The target is a putative NAD(P)H nitroreductase from Streptomyces.

Target sequence: MTRSPNPVLDAVLTRRSAPRLTEPAPNPADLERLVQAAATAPDHGRLRPWRLVAVSGDERARLGDAFGEAADTPQQARRAAAKPMRAPLLLTIVHRPVPNHPKVPEWEQLAATTGMVTTLSLLLHSHGFASIWRTGAAIEAPQVHKYLGVDDEQLLGWLYVGTRYASDAADRRPLDTPARITWHTSGI

The site combines an arginine-rich helical surface with neighbouring loops. The starting binder was a 68-residue miniprotein that laid two helices against it.

Starting sequence: NSGETLEEKLARLKKKLEFLEIWLEDVLKKDPGSEEAKEEIRFLRREIANVKRKIAEVEAEIERRKRQ

Predicted starting complex, target first:
């Protein structure tokens, strides 16, 4: 197999959502540099309508307790409480739009936050890490907002981060998506 | 060395086992026949076996030190 000379294309085609994550996670200094790079993602008005709350170590168990408190049954609580332990690092995605912005509608601000997260996931991948973006009922749970110190902000879930369980590089995704571009022609 | 006693290590390993078993239970309840679930089940069963082995090793060492 001939290696591509395009490292961006390679990263895009080999990045996978990785549900099985082990140590290590990126160290704090490296993580900060990757987040700063991800902050250059397209962002109308340069609003950066987001922030990340990192949860690692024993705090994952405490986040798990908050997940469990939000559950409807004891069985659901047990399952929910275990979820934050599935990765060494969780990055809470906090979306903080500027309401009624005169030039940037809220849907564009959400797009900017999502673009940052996608960019960060590529950067993590290119640096030998792996991640998966997870959501669920916990994003709206008051107990979770209280634990995280999140007030009138939206949670978009968590980027679970670590090292991919399988050490083999993922095969490149095939370039076989059905046509998604329609070349517009006017009805002249 | 983290400065962790054998008893502390045992407690940590037992907690890890509990977490892995909850995770496996969750996977088995969803869609155990899917290819993704099969991969998760294989991963989790391997991790559970590894942790059980480590628990047995730590328990044996604790018992060895009691007999000295």
């Amino acid at each position: 197999m001939t290696r591509s000379p395009n490292p961006v294309l390679d990263a895009v085609l080999t990045r996978r959502s990785a549900p099985r994550l082990t140590e290590p996670a990126p160290n704090p200094a490296d993580l900060e540099r990757l987040v700063q790079a991800a902050a250059t993602a397209p962002d109308h008005g340069r609003l950066r309508p987001w922030r990340l709350v990192a949860v690692s170590g024993d705090e994952r168990a405490r986040l798990g307790d908050a997940f469990g408190e939000a559950a409807d049954t004891p069985q659901q609580a047990r399952r929910a409480a275990a979820k934050p332990m599935r990765a060494p690092l969780l990055l809470t995605i906090v979306h903080r739009p500027v309401p009624n912005h005169p030039k940037v509608p809220e849907w564009e601000q959400l797009a900017a936050t999502t673009g940052m997260v996608t960019t960060l996931s590529l950067l993590l991948h290119s640096h030998g890490f792996a991640s998966i973006w997870r959501t669920g009922a916990a994003i709206e749970a008051p107990q979770v907002h209280k634990y995280l110190g999140v007030d009138d902000e939206q949670l978009l879930g968590w980027l679970y981060v670590g090292t991919r369980y399988a050490s083999d590089a993922a095969d490149r995704r095939p370039l076989d998506t059905p046509a998604r571009i329609t070349w517009h022609t006017s009805g002249i | 060395n983290s400065g962790e006693t054998l008893e502390e290590k045992l407690a940590r390993l037992k907690k890890k086992l509990e977490f892995l078993e909850i995770w496996l239970e969750d996977v088995l309840k969803k869609d155990p026949g899917s290819e993704e679930a099969k991969e998760e089940i294989r991963f989790l069963r391997r991790e559970i076996a590894n942790v059980k082995r480590k628990i047995a090793e730590v328990e044996a060492e604790i018992e060895r030190r009691k007999r000295q």

All structures and binding effects here were predicted by computer rather than measured in a laboratory.

The binder's first helix lay along target R78, R79, A82, M85 and R86, while its second met target R20 and Y165. Each mutant was made from, and compared with, the best design so far, called the baseline.

## E40→N

Binder E40, on the second helix, packed against target R20 and formed a salt bridge with it. Here is the prediction for E40→N: binding was sharply up.

N40 hydrogen-bonded to R20 instead. Binder D26, E39 and R46 also gained packing against target R79, R20 and Y165, respectively. With binder E36 and E39 already beside R20, a short, neutral amide may have fitted better than another acid. This mutant became the baseline.

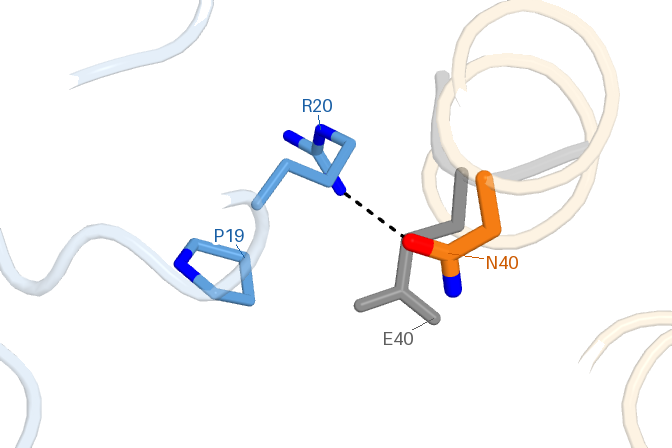
E40→N near target P19 and R20, with the old side chain in gray, the new one in orange and target residues in blue. Each close-up shows one of several predicted models, with close polar atoms joined by dashes; a bond that most other predictions lack is treated as absent in the text.

## E39→Y

Binder E39 packed and paired with target R20, but also sat near the like-charged target D168. In terms of predicted binding, E39→Y made the binder far inferior to the baseline.

The mutant could not be placed on the target with confidence, leaving no contacts to interpret. A bulky ring may have been hard to accommodate here. E39 stayed.

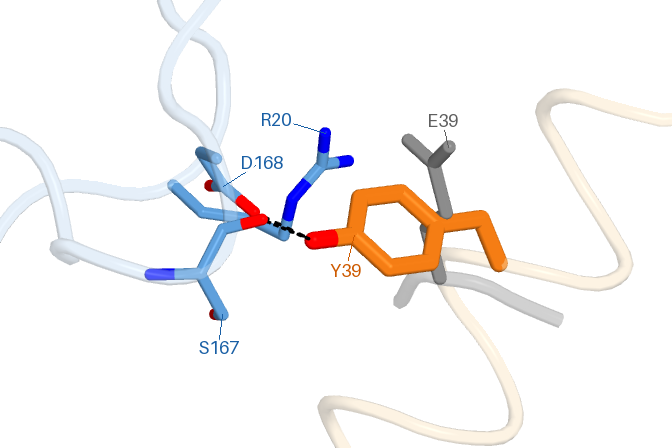
E39→Y near target R20, S167 and D168.

## F19→A

Binder F19, on the first helix, rested against target A82 and M85. The F19→A change seemed to help predicted binding.

Alanine still reached both residues, while binder E39 exchanged its contacts with target R20 for a hydrogen bond to target S167. A methyl group was apparently enough for this patch, and may have let the helix settle more comfortably. A19 was carried forward.

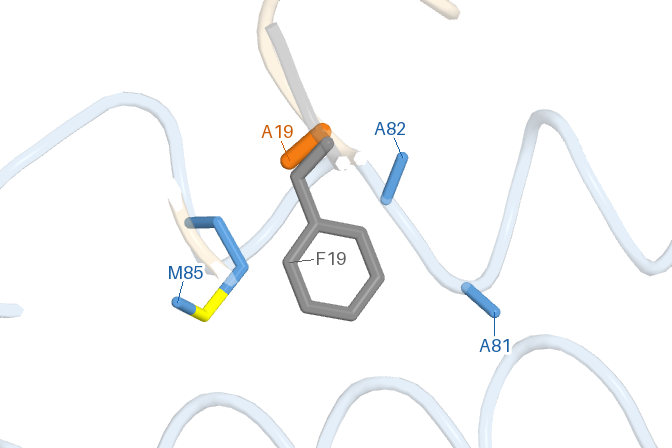
F19→A near target A81, A82 and M85.

## A19→L

The small binder A19 now sat against target A82 and M85. The computed call for A19→L was that binding fell steeply.

Leucine touched the same residues, so the contacts alone did not explain the drop. Since alanine outdid both leucine and phenylalanine, the likeliest reading is that room here was limited. A19 was retained.

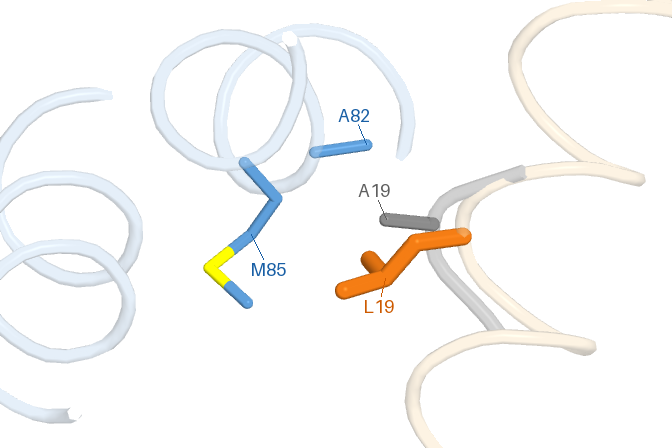
A19→L near target A82 and M85.

## F43→I

Binder F43, on the second helix, packed against target R20, T22 and Y165. For binding the target, the model rated F43→I far below the baseline.

Isoleucine reached only Y165. Binder N40 gained packing on target R20, but binder R46 lost its packing on Y165. The broad, flat ring probably spanned these loop residues in a way that a shorter, branched side chain could not. F43 stayed.

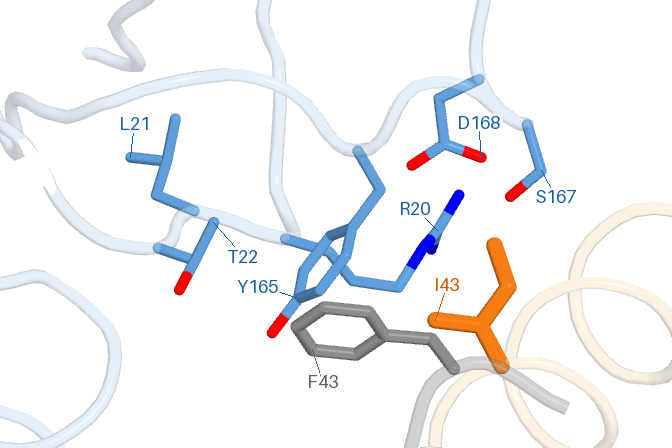
F43→I near target R20, L21, T22, Y165, S167 and D168.

## E39→D

By this point, binder E39 hydrogen-bonded to target S167 and remained close to target D168. Shortening it with E39→D appeared to do nothing to predicted binding.

Aspartate formed a salt bridge with target R20 in place of the hydrogen bond, perhaps an even trade. The baseline was unchanged.

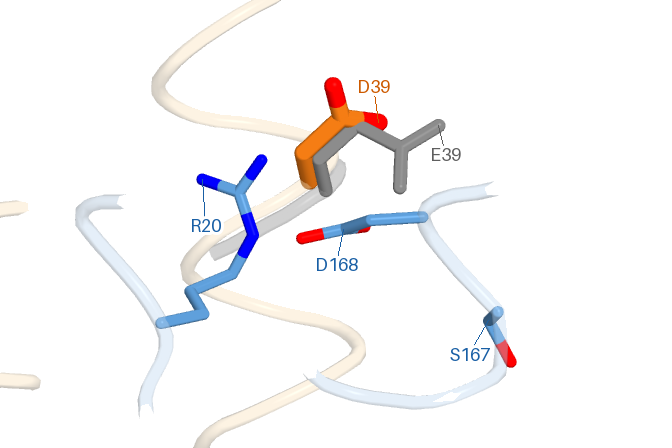
E39→D near target R20, S167 and D168.

## N40→R and F43→H

Binder N40 hydrogen-bonded to target R20, and binder F43 lay against target R20, T22 and Y165. Here is the forecast for N40→R with F43→H: binding was far down.

No reliable bound arrangement emerged. Arginine could have repelled R20, and histidine offered a smaller, more polar ring, but the two effects could not be separated. Neither mutation was kept.

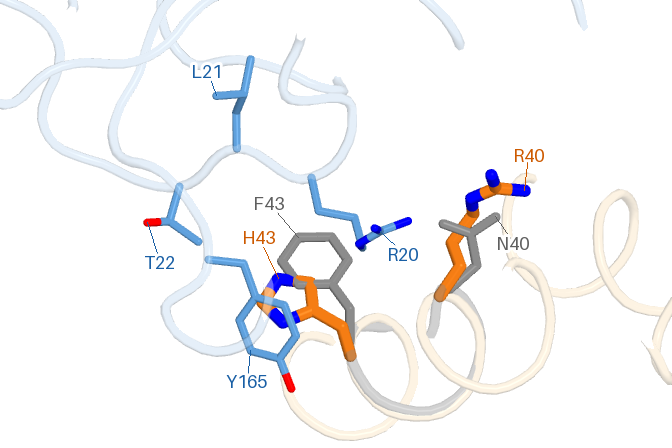
N40→R and F43→H, overlaid on the baseline's pose, near target R20, L21, T22 and Y165.

## K29→E

Binder K29, on the first helix, held its positive charge close to target R79. In modelled binding, K29→E made the binder superior to the baseline.

E29 formed a salt bridge with R79, and turning repulsion into attraction probably accounted for the gain. Binder E39 also switched from target S167 back to a salt bridge with target R20. E29 joined the baseline.

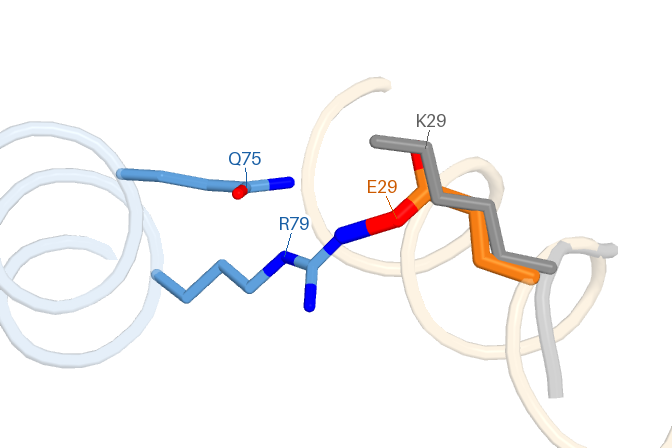
K29→E near target Q75 and R79.

## K15→H and K16→E

Binder K15 and K16, on the first helix, each only grazed target M85. Together, K15→H and K16→E seemed to improve predicted binding.

H15 hydrogen-bonded to target D58 and packed on target A61. E16 paired with target R60 and packed on M85, although it lay near the acidic target E23. Binder R12 also came to rest on target G57 and D58, close to the like-charged R60.

The enlarged interface plausibly outweighed those repulsions, though neither mutation could be credited alone. Both were carried forward.

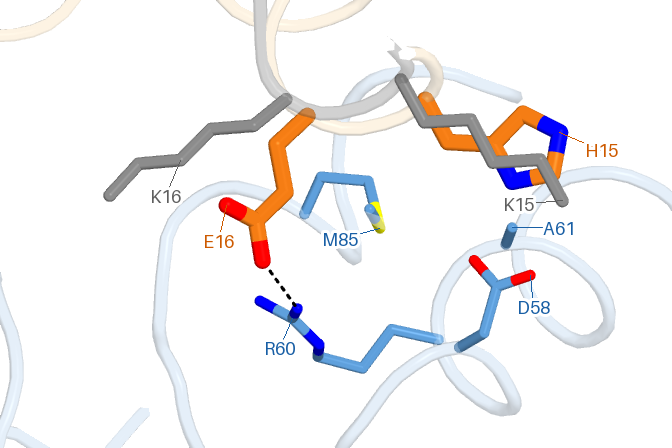
K15→H and K16→E near target D58, R60, A61 and M85.

## E39→K

In this baseline, binder E39 had no steady partner and still lay near target D168. The prediction for E39→K was that binding stayed flat.

Lysine packed on target R20 but brought a like charge next to it. With oppositely charged target residues nearby, either sign may have met a mix of attraction and repulsion. E39 remained.

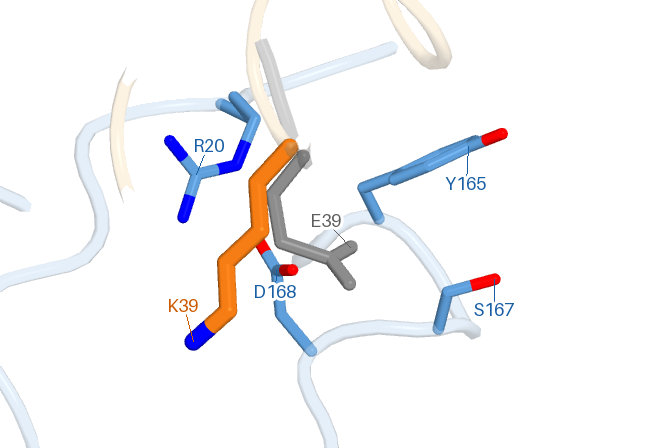
E39→K near target R20, Y165, S167 and D168.

## D26→E

Binder D26, on the first helix, packed on target R79 and formed a salt bridge with it. In terms of expected binding, D26→E left the binder on par with the baseline.

The longer acid kept the packing but moved its salt bridge to target R86. Either arginine seemed an adequate partner, and D26 stayed.

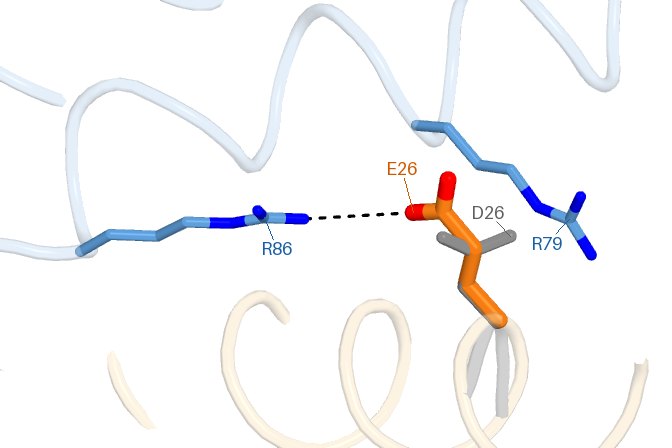
D26→E near target R79 and R86.

## R12→N

Binder R12, on the first helix, lay against target G57 and D58, near target R60. The R12→N change appeared to hurt predicted binding.

Asparagine only brushed D58. Arginine's reach was probably worth more than relief from the repulsion with R60, and R12 was retained.

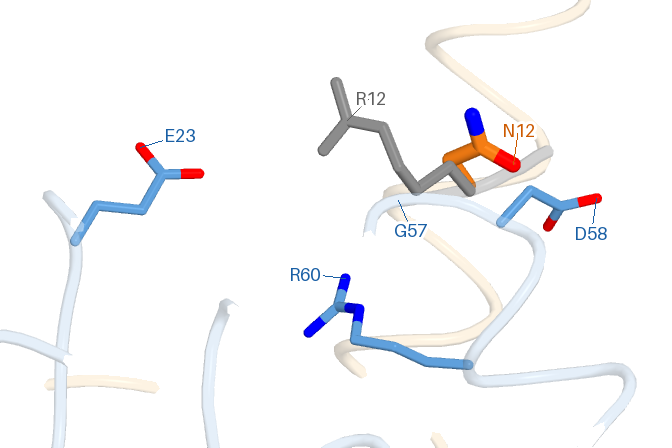
R12→N near target E23, G57, D58 and R60.

## R46→E

Binder R46, on the second helix, packed on target Y165. Here is the computed call for R46→E: binding was essentially level.

Glutamate kept that packing and added a hydrogen bond to Y165. Contact with the tyrosine may have mattered more than the sign of the charge. R46 stayed.

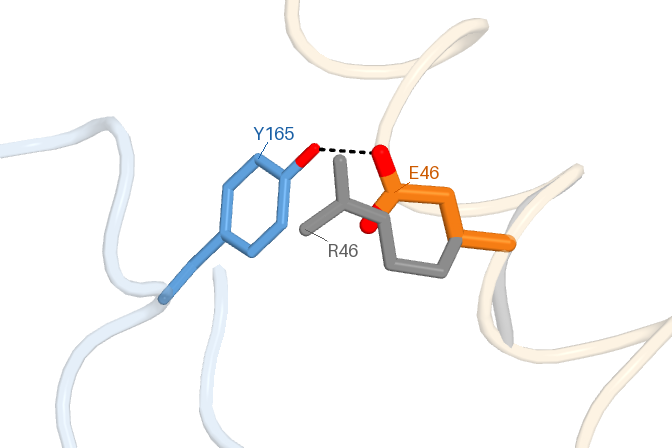
R46→E near target Y165.

## V58→T

Binder V58, on the second helix, made no lasting contact with the target. For predicted binding, V58→T was a match for the baseline.

The similarly shaped threonine also stayed clear of the interface, which likely explained the indifference. V58 was kept.

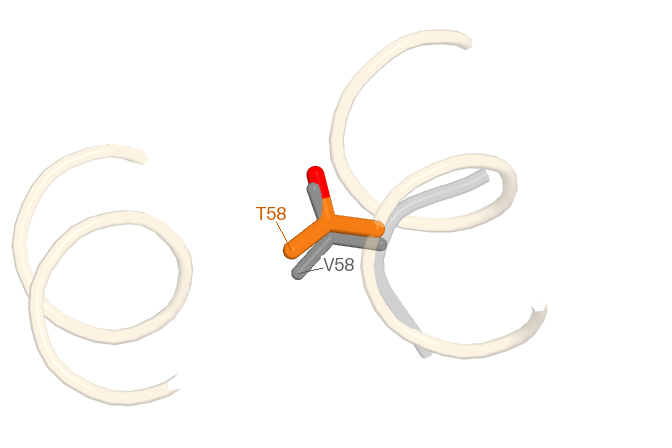
V58→T, with no target residue close enough to draw.

## E29→D

Binder E29 formed a salt bridge with target R79. The E29→D change seemed to make no difference to modelled binding.

Aspartate preserved the bridge, suggesting that charge counted for more than length here. E29 remained.

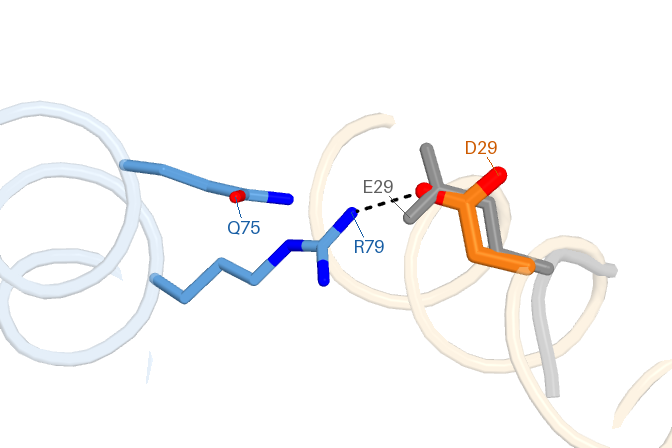
E29→D near target Q75 and R79.

## What this target wants

The best design combined K15→H, K16→E, F19→A, K29→E and E40→N. It had a confidently modelled interface and was predicted to bind far better than the starting design.

Final sequence: NSGETLEEKLARLKHELEALEIWLEDVLEKDPGSEEAKENIRFLRREIANVKRKIAEVEAEIERRKRQ

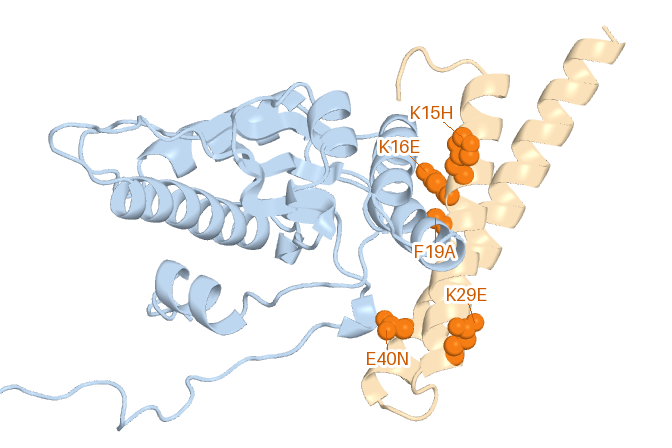
The final complex, with the target in pale blue, the binder in pale orange and side chains that differ from the start as orange spheres.

On the binder's first helix, the predictions favored a small alanine at 19 against target A82 and M85, and acids of either length at 26 and 29 facing the target's arginines. They also favored the long R12 and the H15/E16 pair against the target patch from G57 to A61. Binder I22, W23 and E25 contacted target R78, R79, A82 and R86 between them, but were never varied.

On the second helix, the predictions favored phenylalanine at 43 across target R20, T22 and Y165, and a neutral asparagine at 40 beside R20, which the untested binder E36 also engaged. Binder positions 39 and 46 accepted either charge.

The choices predicted to weaken binding were leucine or phenylalanine at binder position 19, lysine at 29, asparagine at 12, tyrosine at 39, glutamate at 40, isoleucine at 43, and the combination of R40 with H43.